The target is an HTH hxlR-type domain-containing protein.

Target sequence: MGKIKETSTHFENKKMLADECSEVYAAGIIGGQWSLVICSWLTNGKMRFGELKKAIPNITERMLTMQLRKLEKHRILTRTVYAEVPPRVEYELTEIGYELKPIITQLEQWGERHKNLDIK

Starting antibody Fv, with VH and VL each numbered sequentially: VH: QVQLVQSGAEVKKPGSSVKVSCKASGGTSRRVIVHWVRQAPGQGLEWMGGIIPAVGRADYNQRFKGRVTITADESTSTAYMELSSLRSEDTAVYYCARNKGRSLTDNILVYWGQGTLVTVSS VL: DIVMTQTPLSLSVTPGQPASISCRSSQSLQHYNGFAYLHWYLQKPGQSPQLLIYFVSNRASGVPDRFSGSGSGTDFTLKISRVEAEDVGVYYCMQNLKGTATFGQGTKLEIK

Predicted complex (target, then binder):
Amino acid sequence: MGKIKETSTHFENKKMLADECSEVYAAGIIGGQWSLVICSWLTNGKMRFGELKKAIPNITERMLTMQLRKLEKHRILTRTVYAEVPPRVEYELTEIGYELKPIITQLEQWGERHKNLDIK
Amino acid sequence: QVQLVQSGAEVKKPGSSVKVSCKASGGTSRRVIVHWVRQAPGQGLEWMGGIIPAVGRADYNQRFKGRVTITADESTSTAYMELSSLRSEDTAVYYCARNKGRSLTDNILVYWGQGTLVTVSS
Amino acid sequence: DIVMTQTPLSLSVTPGQPASISCRSSQSLQHYNGFAYLHWYLQKPGQSPQLLIYFVSNRASGVPDRFSGSGSGTDFTLKISRVEAEDVGVYYCMQNLKGTATFGQGTKLEIK
């Protein structure tokens, strides 16, 4: 009996770019404006959901929830629930997540230079 | 081109409080952190705390916790530092300083106000 | 929690001679790719502090190339290749690795 090629090909396609290109792998985790901005804000310390929502204009609660879950799944941040009334929930970068800080800093510096090519 | 303009010098009695303002021109960025730094006569720079105006959340040097309140009004591009229970040792020049507003991760004190002398005398 | 220690605390230099100021932190200011969160400020007499060097070795806009910074981990150095009269003031190192800032004690530079 033949193999189910559809399942194998689908699995291979989803992993191919990430396996071959480490920057594509990284983009799958932190790519896109929402993930980078969330991580950038968290380099300044713990933040609550409402604080992140307020800090990032035009992000919906649904989008923020999705992005925080993705980042938590990949261990970029942790979610902590404090037993208070009402409960307080905070998000914080992990040590692995903090490795992004100098990377984001260089992206911001490059972006600033690119926006202002005529400064120097 | 950001300028930080602070409120004028003040003379205060021990036990009272002082509130210093810091107004930024061109404060349209939400990625701003406003810091407060003081310098007693003949002494070095001492970081007191900072605020992210877009969020309204302040962080403080533990040495000043309980006596310092830092606030901001994003609509007027103005930050405030209030120091309570003043002592003669609080006589100093108080500076506000700010990052460039384009990078959250470096948080470098690029723009500085002119300083506000607060004199606490008995 | 990060303590910044500058040496010397005072420095008297003949014009045209080099000067060197050391800054040591109680913890590494380094991230894993060698990027360190250490900056230098100059406060000239009667003025507000001004940014001189950021991220160890990058000169701020308008800072002469006789100023250079180096170092890594916990040990950092500011060098002035030829001191001029306008360099008089107090030099501060500052770290901002984890969202709070701490300054060194300052190094007063004077002309002999």

All structures and changes in binding described here are computed predictions, not laboratory measurements.

In round 1, what do VH p.Arg57Leu in CDR-H2 and VL p.Phe55Thr in CDR-L2 do to the starting design, our first parent?

Prediction: The calculation is essentially indifferent, and the parent stays. VH Leu57 trades a hydrogen bond to the target's Lys46 backbone for packing against Met47, while VL Thr55 loses the ring's contact with target Thr105. New VL contacts with target Tyr98, Lys101 and Pro102 may offset the losses.

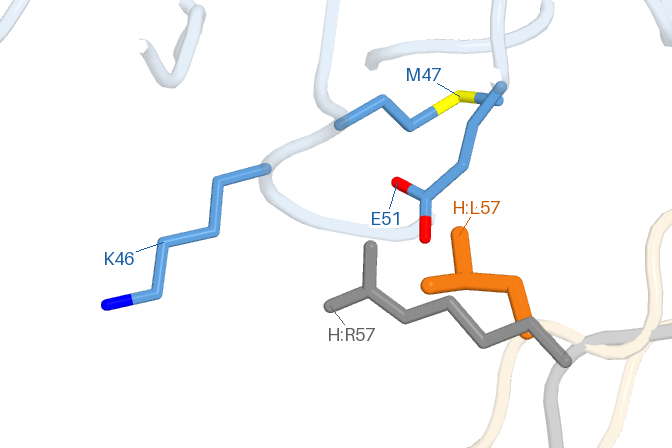
VH p.Arg57Leu, with the old side chain gray, the new one orange, and target Lys46, Met47 and Glu51 blue. These views use one predicted model apiece and draw its polar contacts as dashes; the text counts only contacts that most of the models share.

What if round 2 pairs VH p.Val55Lys in CDR-H2 with VH p.Leu104Ile in CDR-H3?

Prediction: The pair is strongly disfavored by the calculation. In the parent, VH Val55 lies against target Met47, Glu51 and Ala55, and VH Leu104 against target Trp41. A long charged chain or an earlier branch point might fit these surfaces poorly, but the variant cannot be placed reliably enough to tell.

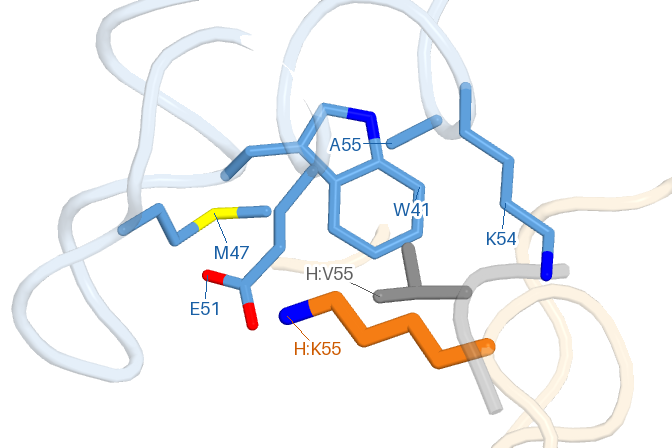
VH p.Val55Lys beside target Met47, Glu51, Lys54 and Ala55.

How do two aromatics, VH p.Val55Trp and, in CDR-H3, VH p.Thr105Tyr, fare in round 3?

Prediction: This variant is predicted to bind far more weakly, and its position on the target is uncertain. The parent's VH Thr105 nestles among target Thr43, Lys101, Ile104 and Thr105, hydrogen bonding to target Thr105 and Glu108. Tyrosine probably overfills that niche, though the tryptophan could also contribute.

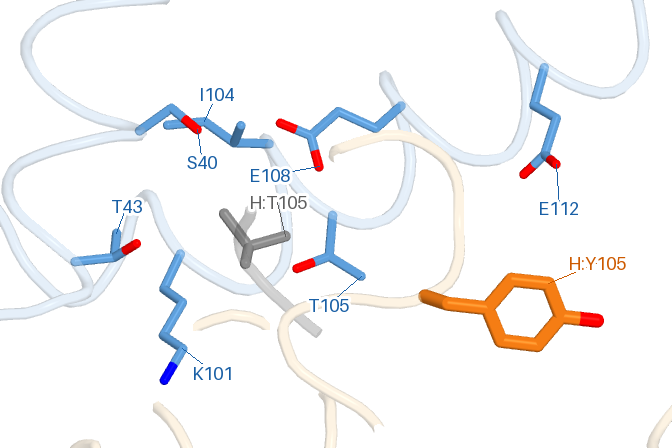
VH p.Thr105Tyr laid onto the parent's pose, among target Thr43, Lys101, Ile104, Thr105 and Glu108.

What follows in round 4 from VH p.Asp59Thr in CDR-H2 with VH p.Leu104Arg?

Prediction: The calculation disfavors them. VH Asp59 only grazes target Asn44, whereas VH Leu104 supplies nonpolar contact with target Trp41. Placing a charge there may be costly, but no dependable structure shows what either new residue does.

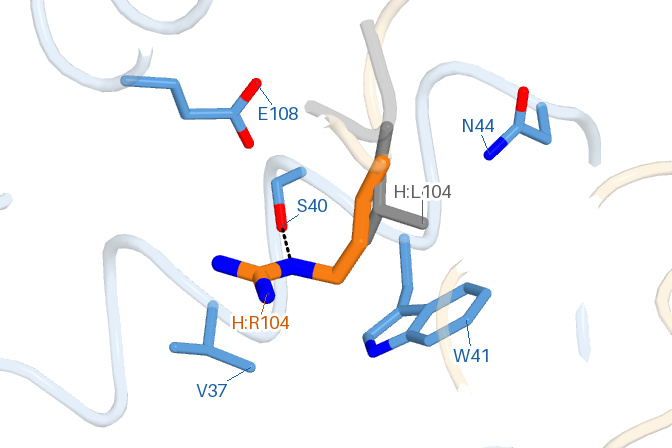
VH p.Leu104Arg near target Val37, Ser40, Trp41 and Asn44.

Where does round 5 lead, with VL p.Asn33Trp in CDR-L1 and VL p.Asn96His in CDR-L3?

Prediction: Computed binding is about unchanged, so the starting design remains the parent. VL Asn33 skims target Gln106, while tryptophan spreads over target Glu99, Pro102 and Ile103. VL His96, like the asparagine, hardly reaches target Lys101. Covering more surface does not necessarily bring an advantage.

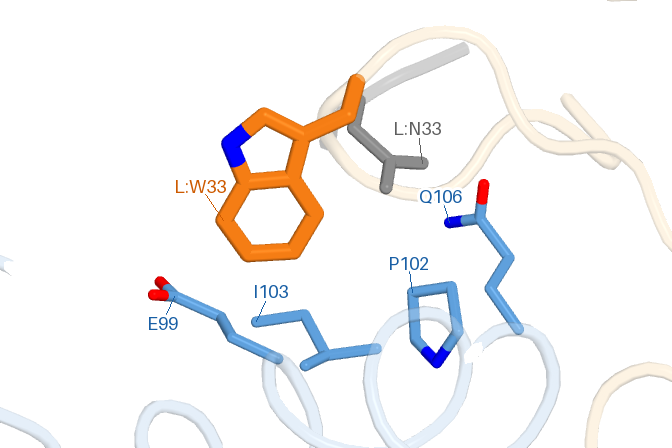
VL p.Asn33Trp with target Glu99, Pro102, Ile103 and Gln106.

What should we expect in round 6 from VH p.Asp59Glu and, in CDR-L1, VL p.Phe35Tyr?

Prediction: The design is predicted to bind more weakly. VL Phe35 rests on target Pro102, Thr105 and Gln106, where an added hydroxyl may be hard to accommodate. The longer acid near target Asn44 could matter too, and the variant's placement is too uncertain to decide.

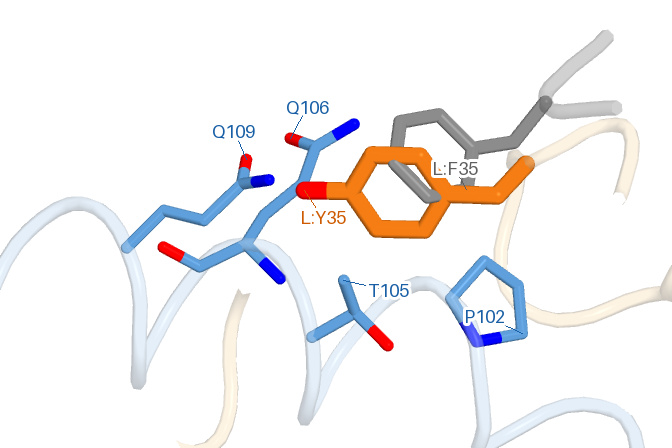
VL p.Phe35Tyr laid onto the parent's pose, beside target Pro102, Thr105, Gln106 and Gln109.

How does round 7 turn out, with VH p.Asp106Met in CDR-H3 and VL p.Lys98Arg in CDR-L3?

Prediction: Strongly favored by the calculation, this becomes the parent. VH Met106 packs against target Thr105 and Gln109, which aspartate merely brushes. VL Arg98 replaces an unengaged lysine, forming a salt bridge with target Glu95 and lying against target Tyr98. Methionine is easier to bury than a carboxylate, and arginine's flat charged tip suits an acid beside a ring, so either edit could explain the gain.

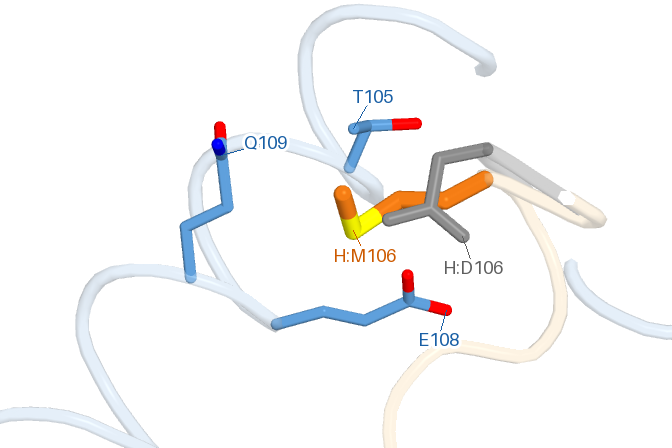
VH p.Asp106Met beside target Thr105, Glu108 and Gln109.

On this parent, what does round 8 make of VH p.Leu104Arg with VL p.Tyr32Val in CDR-L1?

Prediction: The combination is disfavored by the calculation. VH Arg104 keeps leucine's contacts with target Ser40, Trp41 and Glu108, reaches Val37, and adds hydrogen bonds to Ser40 and Asn44. VL Val32 loses a faint touch on target Glu99 and Ile103. Salt bridges from VH Arg31 to target Glu108 and from VH Lys100 to target Glu112 also disappear, perhaps outweighing the local gains.

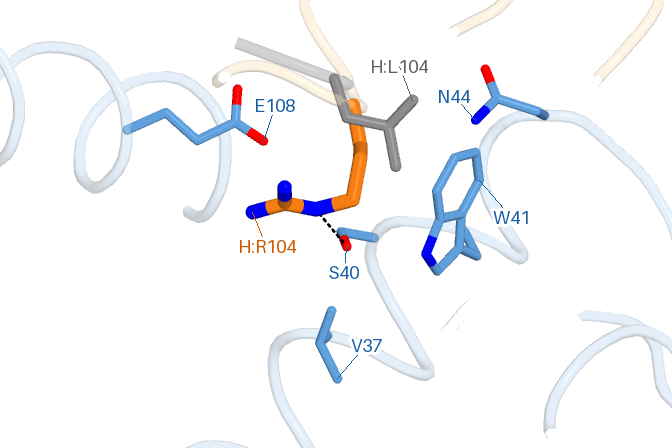
VH p.Leu104Arg among target Val37, Ser40, Trp41, Asn44 and Glu108.

What happens when round 9 combines VH p.Arg57Ile and VL p.Phe35Gln?

Prediction: Much weaker binding is predicted. VH Ile57 lies against target Met47 and Glu51 but gives up arginine's hydrogen bond to the Lys46 backbone and salt bridge to Glu51. VL Gln35 only skims the patch that phenylalanine covers. Since leucine at VH 57 is tolerated in round 1, the missing ring seems the likelier cause, although the parents differ.

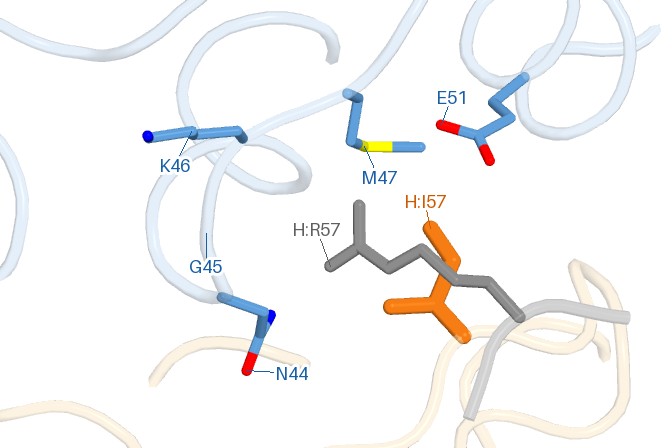
VH p.Arg57Ile near target Lys46, Met47 and Glu51.

In round 10, what comes of VH p.Gly56Asp in CDR-H2 with VL p.Arg98Lys?

Prediction: The calculation disfavors this pair. VL Lys98 retains both the salt bridge to target Glu95 and the contact with target Tyr98, and neither residue at VH 56 engages the target, so direct contacts do not explain it. Replacing glycine may strain the loop; elsewhere, VH Lys100 loses its bridge to target Glu112.

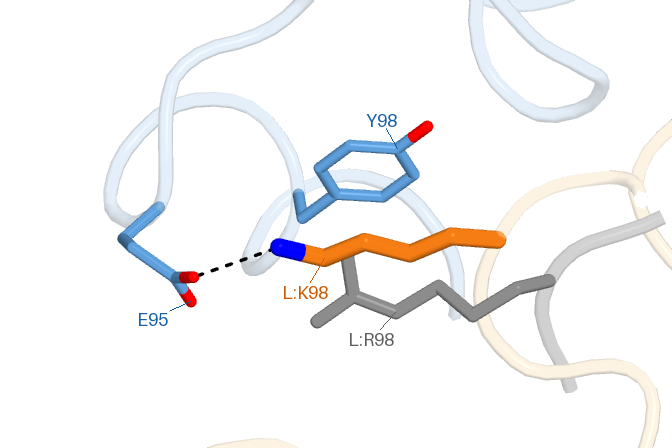
VL p.Arg98Lys with target Glu95 and Tyr98.

How do the nonpolar swaps VH p.Leu104Met and, in CDR-L3, VL p.Leu97Ile play out in round 11?

Prediction: The variant is predicted to bind far more weakly. VH Met104 still meets target Trp41 and reaches Asn44, but loses Ser40 and the backbone hydrogen bond to Glu108. VL Ile97 lacks the bonds that leucine's backbone makes to target Tyr98 and Lys101. Side-chain shape may help position the backbone at both sites.

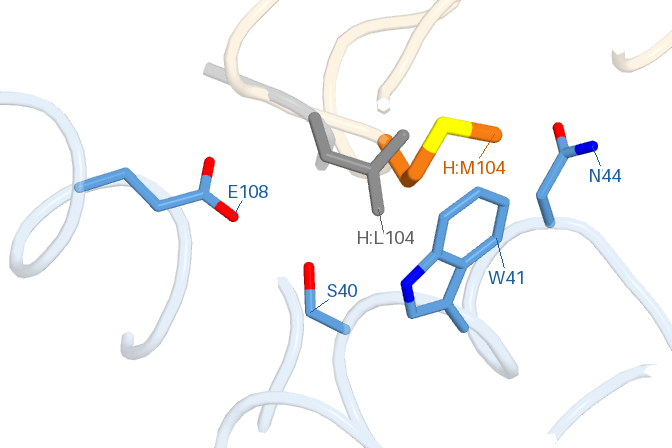
VH p.Leu104Met beside target Ser40, Trp41, Asn44 and Glu108.

What does round 12 give, with VH p.Val55Asn and, in CDR-L1, VL p.His31Tyr?

Prediction: This design is predicted to bind more tightly, and both edits carry forward. Where valine simply touches target Glu51 and Ala55, VH Asn55 hydrogen bonds to the Glu51 backbone and packs against Glu51 and Lys54. VL Tyr31 lays its larger ring on target Tyr98, Lys101 and Pro102, where histidine has no lasting contact. Both plausibly help.

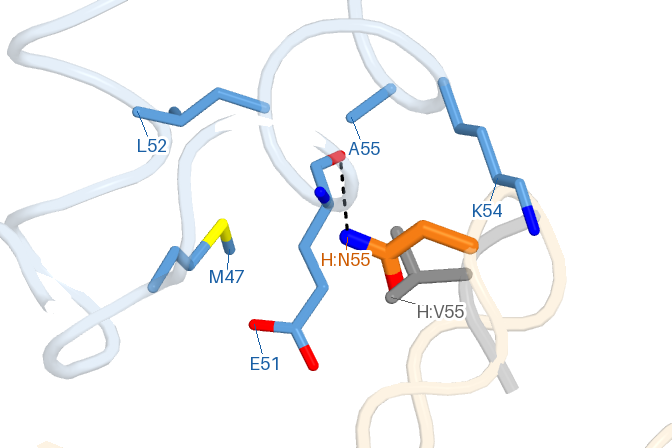
VH p.Val55Asn near target Met47, Glu51, Lys54 and Ala55.

What about VH p.Ile33Gln in CDR-H1 with VL p.Gly34Val in CDR-L1, in round 13?

Prediction: They are strongly disfavored by the calculation. VH Gln33 exchanges packing on target Asn44 for a hydrogen bond, and VL Val34 firms up glycine's slight contact with target Pro102. The cost may lie farther away: VH Arg31 lets go of target Trp41 and Glu108, and VH Thr105 loses its bond to the backbone of target Thr105.

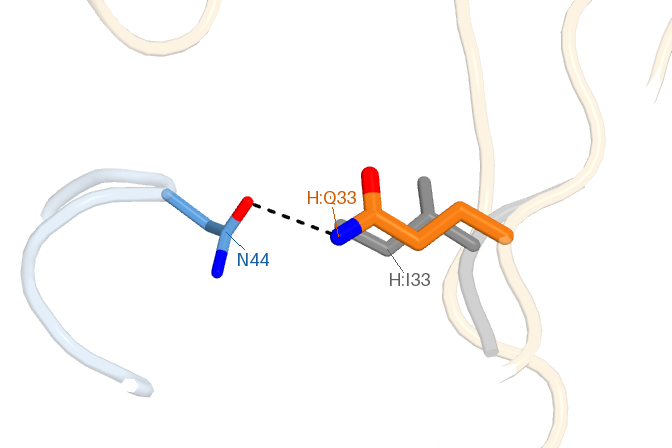
VH p.Ile33Gln beside target Asn44.

How does round 14 go, with VH p.Thr105Val and, in CDR-L3, VL p.Thr100Pro?

Prediction: Weaker binding is predicted. Valine is close to threonine in size and occupies the same niche, but the hydrogen bonds to target Thr105 and Glu108 vanish, suggesting that the hydroxyl matters. VL position 100 has no stable target contact before or after, though proline could affect its loop.

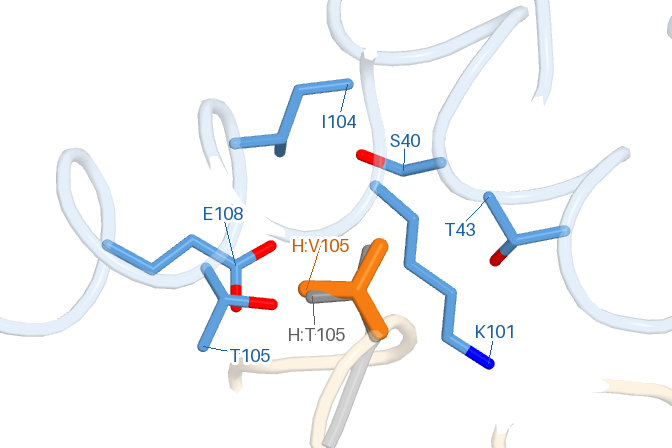
VH p.Thr105Val among target Ser40, Thr43, Ile104, Thr105 and Glu108.

What do VH p.Arg57Lys and VL p.Tyr32Ser do in round 15?

Prediction: The calculation favors them, making this the parent. VH Lys57 loses the salt bridge to target Glu51 but still lies against it, keeps the bond to the Lys46 backbone and adds contact with Met47. VL Ser32 hydrogen bonds to target Glu99, on which tyrosine only leans. A small donor may suit that acid better, though neither edit is tested alone.

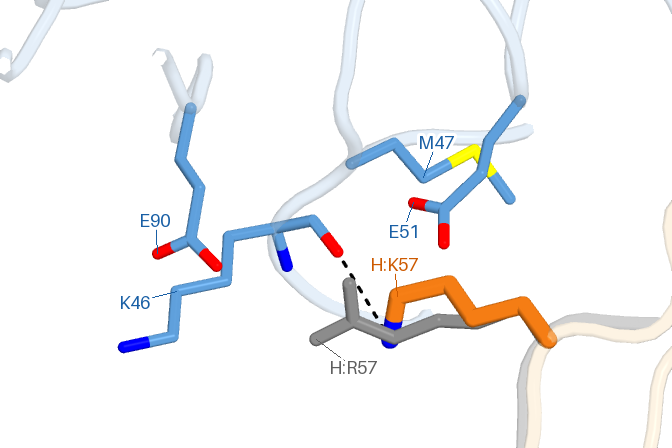
VH p.Arg57Lys with target Lys46, Met47 and Glu51.

What results in round 16 from VH p.Ala54Trp in CDR-H2 with VL p.Ser32Asn?

Prediction: The variant is predicted to bind much more weakly, and the parent stands. VL Asn32 preserves the hydrogen bond to target Glu99. VH Ala54 brushes target Lys54 and Ala55, whereas tryptophan settles on target Trp41. It may displace VH Arg31, which loses both that contact and its salt bridge to target Glu108.

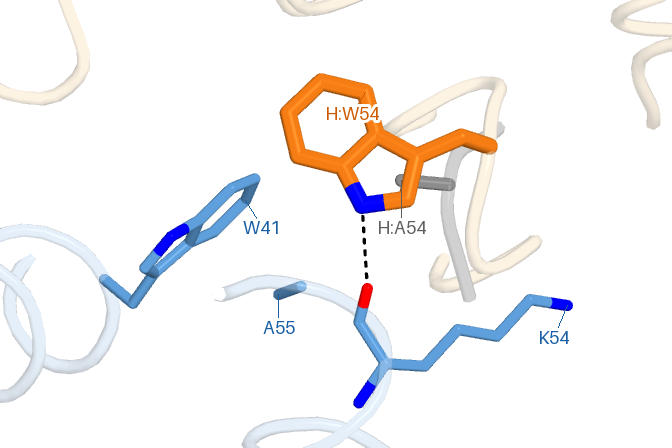
VH p.Ala54Trp near target Trp41, Lys54 and Ala55.

The best design overall comes from round 15 and is predicted to bind far more tightly than the start, with a confidently modelled interface. It carries VH p.Val55Asn, p.Arg57Lys and p.Asp106Met, and VL p.His31Tyr, p.Tyr32Ser and p.Lys98Arg.

Its sequence: VH: QVQLVQSGAEVKKPGSSVKVSCKASGGTSRRVIVHWVRQAPGQGLEWMGGIIPANGKADYNQRFKGRVTITADESTSTAYMELSSLRSEDTAVYYCARNKGRSLTMNILVYWGQGTLVTVSS VL: DIVMTQTPLSLSVTPGQPASISCRSSQSLQYSNGFAYLHWYLQKPGQSPQLLIYFVSNRASGVPDRFSGSGSGTDFTLKISRVEAEDVGVYYCMQNLRGTATFGQGTKLEIK

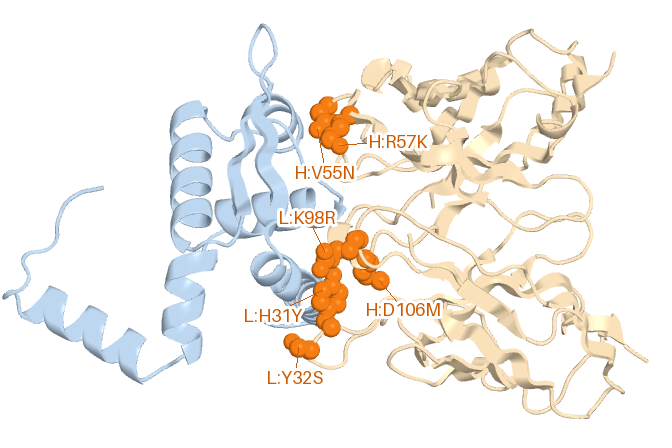
The final complex, with the target pale blue, the binder pale orange and side chains that differ from the start as orange spheres.

What, then, does this target want? In VH, the predictions favor a small hydroxyl side chain at 105, bonding to target Thr105 and Glu108, with Leu104 against target Trp41 and Arg31 bridging to target Glu108. Asparagine at VH 55 and lysine at VH 57 offer hydrogen bonds to the target's backbone. VH Met106 belongs to a strongly favored pair, although its packing is not evident in the final model.

In VL, they favor aromatic rings at 31 and 35 along the target helix around Pro102, a small donor at 32 for target Glu99, and arginine at 98 for target Glu95 and Tyr98.

They disfavor variants that replace VH Leu104, VH Thr105 or VL Phe35, put tryptophan at VH 54 or 55, or give up VH Gly56 or VL Gly34, though paired edits leave each attribution tentative. Above all, they caution against gaining a local contact at the expense of the hydrogen bonds and salt bridge around target Glu108.